User: The target is a helix-turn-helix domain-containing protein from Paenibacillus.

Target sequence: MKKTKKMGIGTVRRELGYSIEEAATYANITPDELTGYEADHSTTPILVAVKLLEFYDVPFEKIAFRN

Starting binder: SLEEIFERLGFSKRFRKLYERLAGGDGGKNFDVSKYKSKQDLQEQIVLVVADLKRNKRKLSDVAEELEKMSIEELRKELVRLLREAERKINQ

Computed backbone of the complex, before any changes:
Amino acid sequence: MKKTKKMGIGTVRRELGYSIEEAATYANITPDELTGYEADHSTTPILVAVKLLEFYDVPFEKIAFRN
Amino acid sequence: SLEEIFERLGFSKRFRKLYERLAGGDGGKNFDVSKYKSKQDLQEQIVLVVADLKRNKRKLSDVAEELEKMSIEELRKELVRLLREAERKINQ
């Protein structure tokens, strides 16, 4: 069945108004690393993913970490 | 009803689909997790399960730190263990 696409982590950050620097700091990664993950989130380490969702206050099931 | 049980336990639609897919047709006795070929895939599934099964009892970042230290075989065993715990709650 077709479903509405889940939001990517970059879309969530931009809609909530957080800068790359703020989110990267919370997740304990560099801004360049976060930029890369937002462009291709299939390789995002699980700890980074969980910390970003914690920072954004978004349930884990709402975010696409695969296409 | 089974739907009422899932709702009472607070299991998300995504977790319900995962559980049903892995339980097969015989009520969850033989969870098949061999389809997950990467540690990252297994870690994602485990976090999804913990988010529902241990809601408000475990910080997901702590869980993620633990999972990053596990081998792929340890991750498979952990996923099966959690699915069996969910099965016990469903059958109560």

All structures and binding effects here are computed predictions rather than laboratory measurements.

The first round edits the binder from D to W at position 41 and V to F at position 47. What happens?

Expert: Predicted binding is greatly reduced, so the starting design remains the current lead. In the binder's third helix, D41 forms a salt bridge with target R66, and V47 rests against target I46 and F60. The variant cannot be placed reliably. Lost charge pairing or crowding by the rings could be responsible.

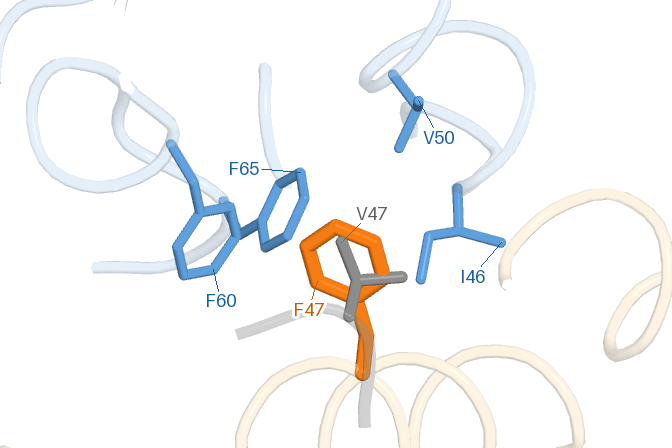
V to F at position 47 near target I46, V50, F60 and F65, with the old side chain gray, the new one orange and target residues blue. Each close-up shows one of several predicted models, with close polar atoms joined by dashes; a bond that most other predictions lack is treated as absent in the text.

User: What about E to A at position 44 with E to L at position 68?

Expert: Predicted binding is essentially unchanged, and neither edit is kept. Binder position 44, in the third helix, trades contact with target F65 for R66. Position 68, in the fourth, loses target I46 and a hydrogen bond to the L47 backbone, though leucine still touches L47. New contacts with target V50 and E54 may offset the losses.

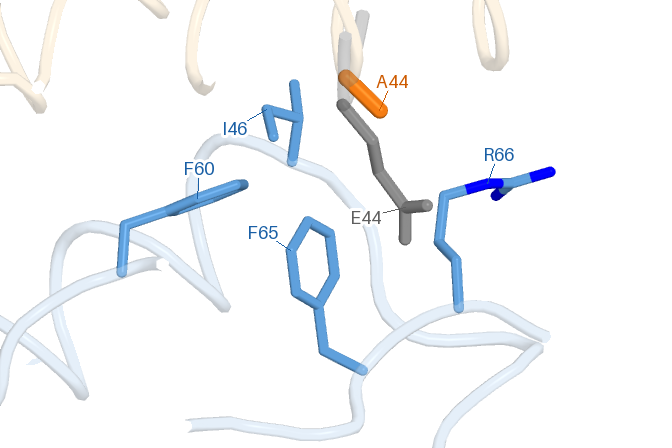
E to A at position 44, with target I46, F60, F65 and R66.

User: And S to W at position 61 with E to F at position 68?

Expert: The pair scores far below the current lead and is dropped. Binder S61, in the fourth helix, only grazes target L47, V50, K51 and E54, while binder E68 hydrogen-bonds to the L47 backbone. Two large rings may not fit along this target helix, but there is no dependable binding mode to inspect.

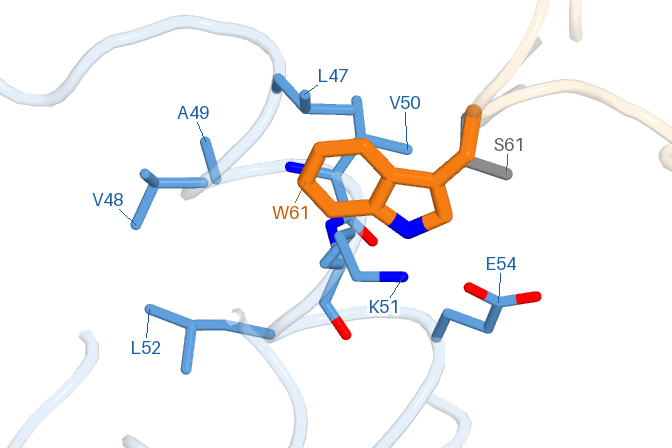
S to W at position 61, overlaid on the earlier pose, with target L47, V50, K51 and E54.

User: How do E to Y at position 44 and Q to N at position 45 fare?

Expert: They are predicted to improve binding, and this becomes the current lead. Where binder E44 touches only target F65, tyrosine reaches I46, A49, F60, F65 and R66 and hydrogen-bonds to the T44 backbone. Binder Q40 also gains a hydrogen bond to target R66. The ring plausibly suits this largely hydrophobic patch. Neither residue at binder position 45 makes lasting contact, but an indirect contribution remains possible.

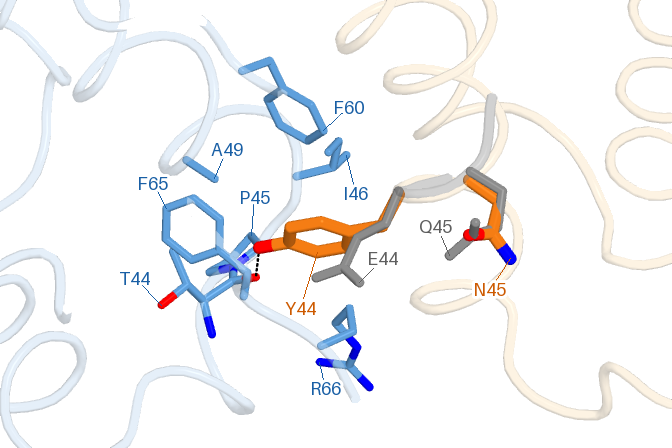
E to Y at position 44 and Q to N at position 45, with target T44, I46, A49, F60, F65 and R66.

User: What follows from A to W at position 64 and E to I at position 65?

Expert: Predicted binding is sharply reduced, and the current lead stays. In the binder's fourth helix, A64 nestles against target I46, L47 and V50, and E65 touches L47. The variant has no trustworthy placement. Tryptophan may overfill a space suited to alanine, though the isoleucine could also matter.

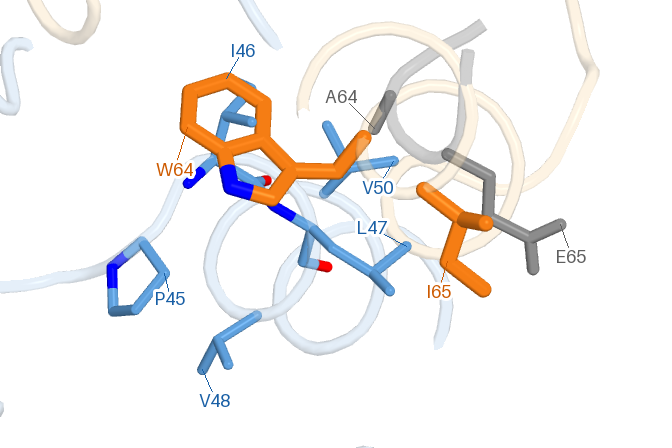
A to W at position 64 and E to I at position 65, overlaid on the earlier pose, with target I46, L47 and V50.

User: What does L to E at position 60 do?

Expert: It is predicted to impair binding and is not kept. Binder L60, in the fourth helix, lies against target V50, whereas glutamate only brushes target V50 and F60. A charged group is probably a poor partner for these nonpolar side chains.

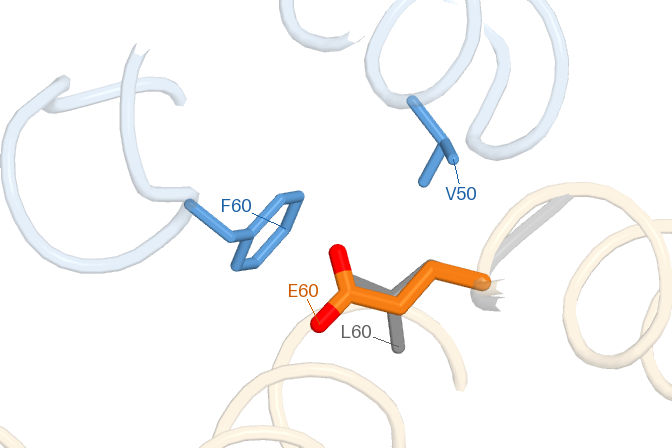
L to E at position 60, with target V50 and F60.

User: How about S to D at position 61 with E to K at position 68?

Expert: This variant scores far below the current lead and is set aside. No reliable complex emerges to compare with the light contacts of binder S61 or the backbone hydrogen bond made by E68. Aspartate might repel target E54, and lysine cannot accept a hydrogen bond as glutamate does, but both explanations are guesses.

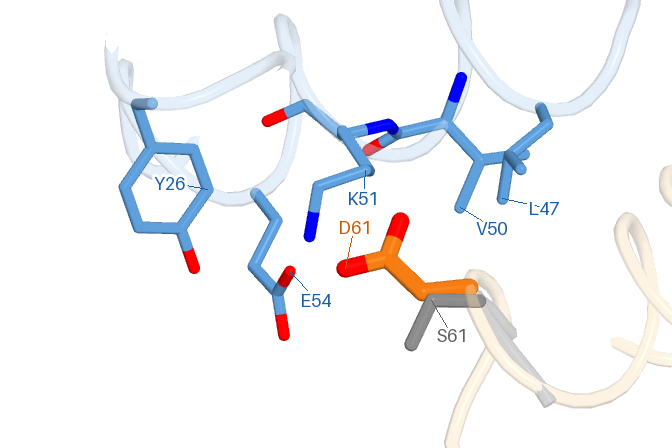
S to D at position 61, overlaid on the earlier pose, with target L47, V50, K51 and E54.

User: And Q to E at position 40?

Expert: Predicted binding is improved, making this the current lead. Binder Q40, in the third helix, touches and hydrogen-bonds to target R66, while glutamate hardly reaches it. The contacts therefore do not explain the gain. A longer-range attraction to the positive arginine is one possibility.

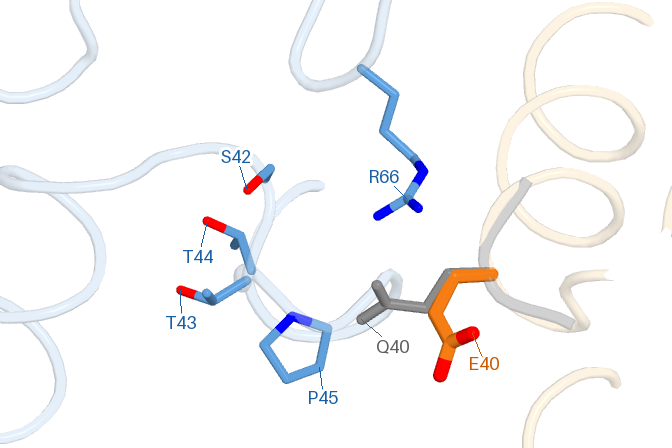
Q to E at position 40, with target S42, T43, T44, P45 and R66.

User: What comes of Y to L at position 44 and L to I at position 48?

Expert: Together they are predicted to impair binding severely, so both are discarded. Of the tyrosine's many target partners, leucine retains only F65, and the backbone hydrogen bond disappears. One helical turn away, binder position 48 keeps target F60 but loses E61. New polar contacts with target K51 and E54 apparently cannot make up for the thinner packing.

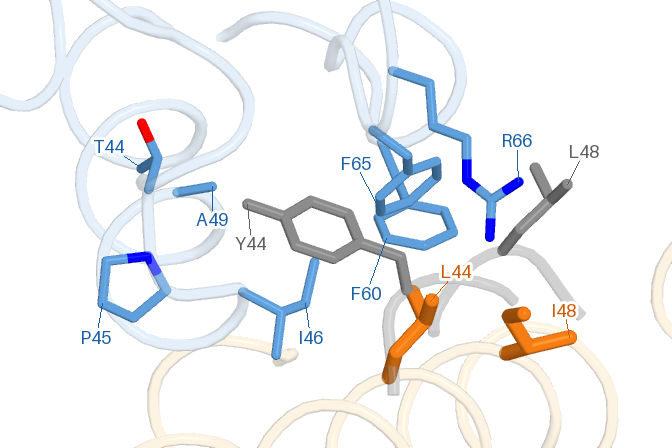
Y to L at position 44 and L to I at position 48, with target I46, A49, F60, F65 and R66.

User: What about Y to E at position 44 with K to N at position 59?

Expert: The variant scores above the current lead and replaces it. Binder E44 gives up the tyrosine's contacts with target T44, I46 and A49. It touches F60, F65, R66 and N67, hydrogen-bonding to the backbone of the last three and to the N67 side chain. Binder S38, E40 and D41 also gain contacts with this target tail. In a binder loop, N59 loses the lysine's salt bridge to target E54.

The new polar network plausibly explains the gain. However, the starting design has E44 without that network, so its surroundings seem to matter, and neither edit can take sole credit.

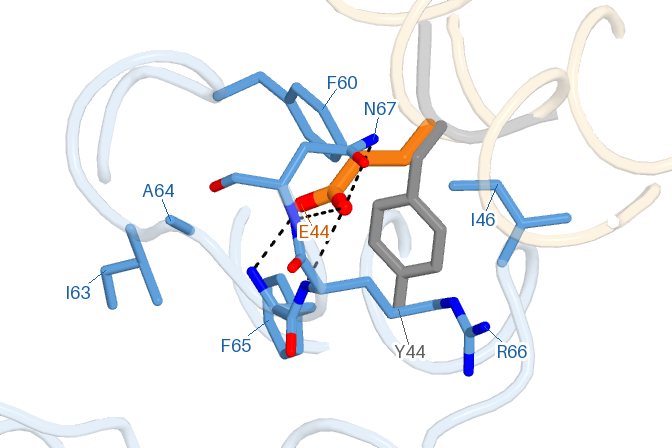
Y to E at position 44, with target I46, F60, F65, R66 and N67.

User: What does S to T at position 61 change?

Expert: Predicted binding is about the same, and serine stays. In the current lead, binder S61 hydrogen-bonds to target E54, while threonine merely skims L47, V50, K51 and E54. That bond appears dispensable when a similar small residue takes over.

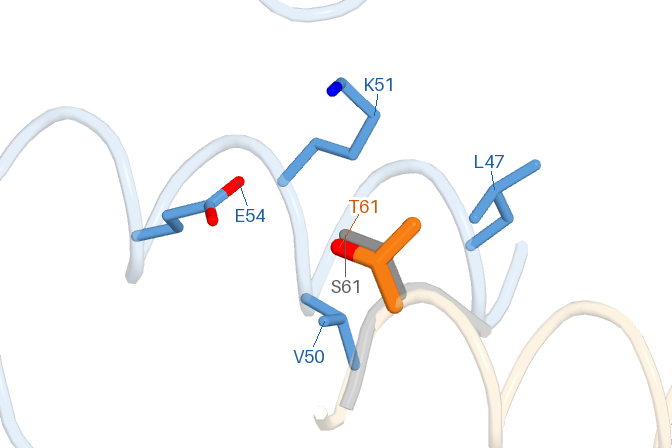
S to T at position 61, with target L47, V50, K51 and E54.

User: And Q to H at position 43 with S to G at position 61?

Expert: Predicted binding is heavily reduced, and neither is carried forward. Binder H43, in the third helix, touches target I46 just as glutamine does. Glycine loses the bond to target E54, and binder R14, S38 and D41 lose contacts with target E61, R66 and N67, respectively. Since threonine gives up the E54 bond harmlessly, a loosened helix from glycine or a poorly fitting histidine seems a likelier cause.

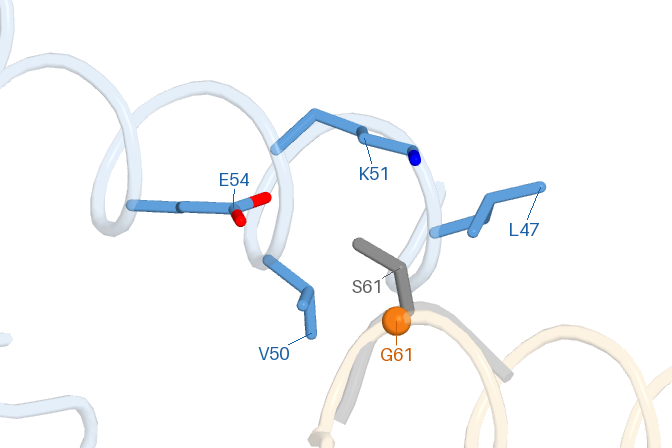
S to G at position 61, with target L47, V50, K51 and E54.

User: How does D to N at position 41 do?

Expert: It scores below the current lead, so aspartate stays. Binder D41 forms a salt bridge with target R66, and its backbone hydrogen-bonds to N67. Asparagine keeps only a simple contact with R66, and binder S38 and E44 also lose hydrogen bonds to the tail. The two residues are similar in size, which suggests that the charge anchors this network.

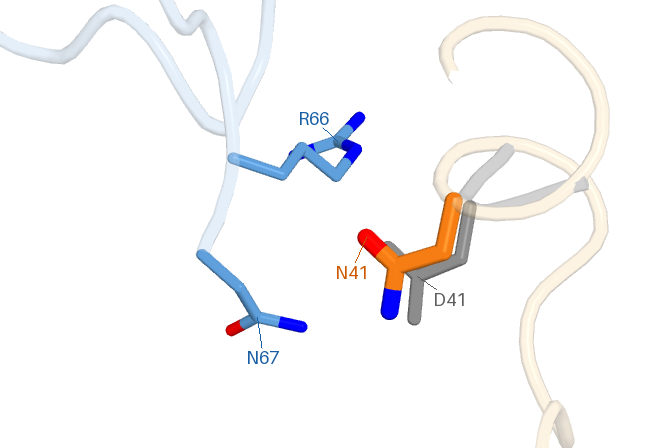
D to N at position 41, with target R66 and N67.

User: What about E to R at position 44 with L to M at position 60?

Expert: They are predicted to impair binding greatly and are dropped. Arginine touches target I46 and F65 but makes none of glutamate's hydrogen bonds to the tail, and binder S38 and E40 lose hold of target R66. Methionine scarcely reaches target V50. Both a positive charge near R66 and looser packing could contribute.

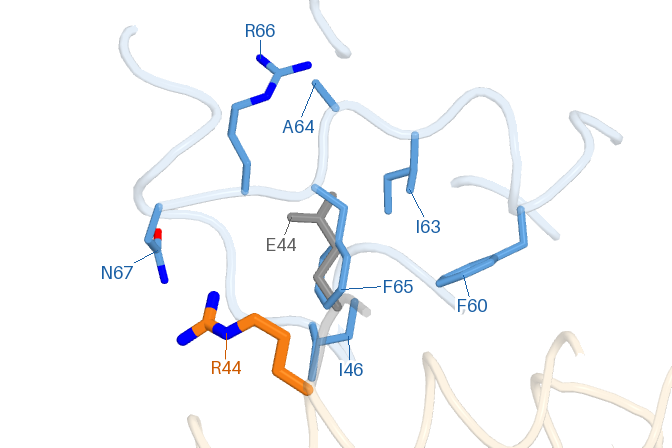
E to R at position 44, with target I46, F60, F65, R66 and N67.

User: And D to N at position 26 with D to N at position 52?

Expert: Predicted binding is effectively unchanged, leaving the current lead in place. Binder position 26 lies in a loop with no lasting target contact either way. Binder D52, in the third helix, sits near the similarly charged target E61, which asparagine only grazes. Any repulsion there seems to cost little.

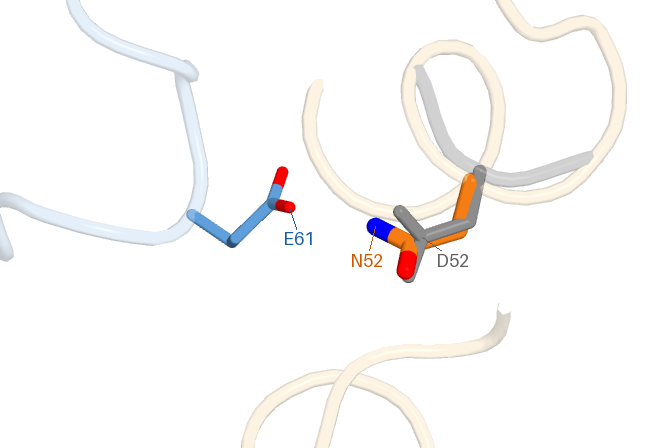
D to N at position 52, with target E61.

User: What happens with V to Y at position 47 and S to W at position 61?

Expert: The pair scores far below the current lead and is not adopted. Binder V47 fits against target I46, V50 and F60, and binder S61 hydrogen-bonds to target E54. The variant's position on the target is unresolved. Crowding is plausible, although either ring could be the cause.

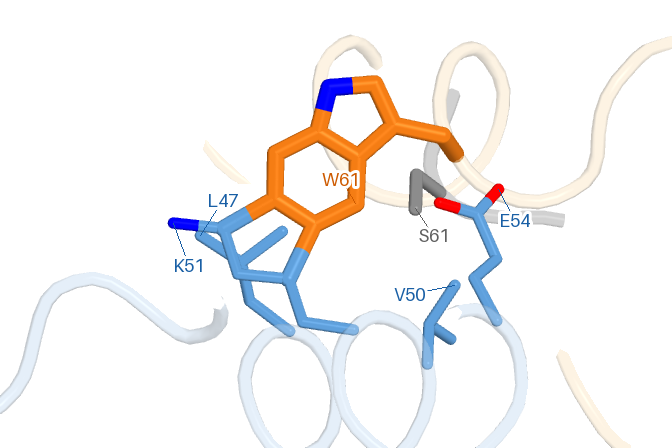
S to W at position 61, overlaid on the earlier pose, with target L47, V50, K51 and E54.

User: Which design is best overall, and what does this target want?

Expert: The design from round ten is best, with a confidently modelled interface and predicted binding greatly improved over the start. It carries Q to E at position 40, Q to N at position 45 and K to N at position 59, with position 44 back at glutamate. Its N45 now hydrogen-bonds to target N67.

Final binder: SLEEIFERLGFSKRFRKLYERLAGGDGGKNFDVSKYKSKEDLQENIVLVVADLKRNKRNLSDVAEELEKMSIEELRKELVRLLREAERKINQ

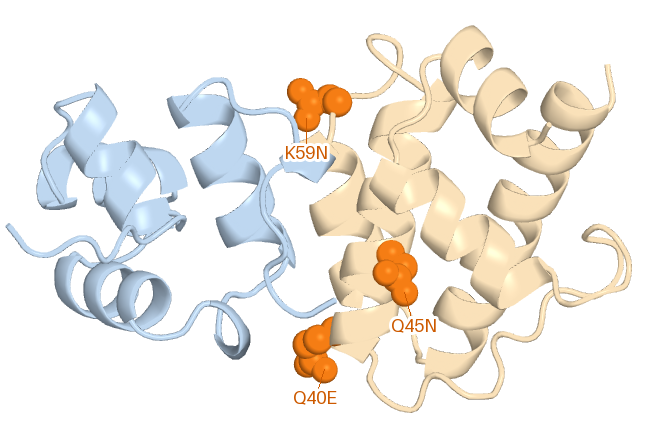
The final complex, with the target pale blue, the binder pale orange and side chains that differ from the start as orange spheres.

The predictions favor acidic and polar binder residues around the target's F65, R66 and N67 tail. D41 supplies the salt bridge, E40 adds nearby negative charge, and S38, E44 and N45 provide hydrogen bonds. Binder R14 holds the adjoining backbone at target E61 and I63.

Against target I46, L47, V50 and F60, they favor the binder's aliphatic V47, L48 and L60 and its small A64, with serine or threonine at position 61 near target E54.

They argue against neutralizing binder position 41 or putting glutamate at 60. Large rings at 41, 47, 61, 64 or 68, aspartate or glycine at 61, and leucine or arginine at 44 also look risky, though that evidence comes only from paired edits.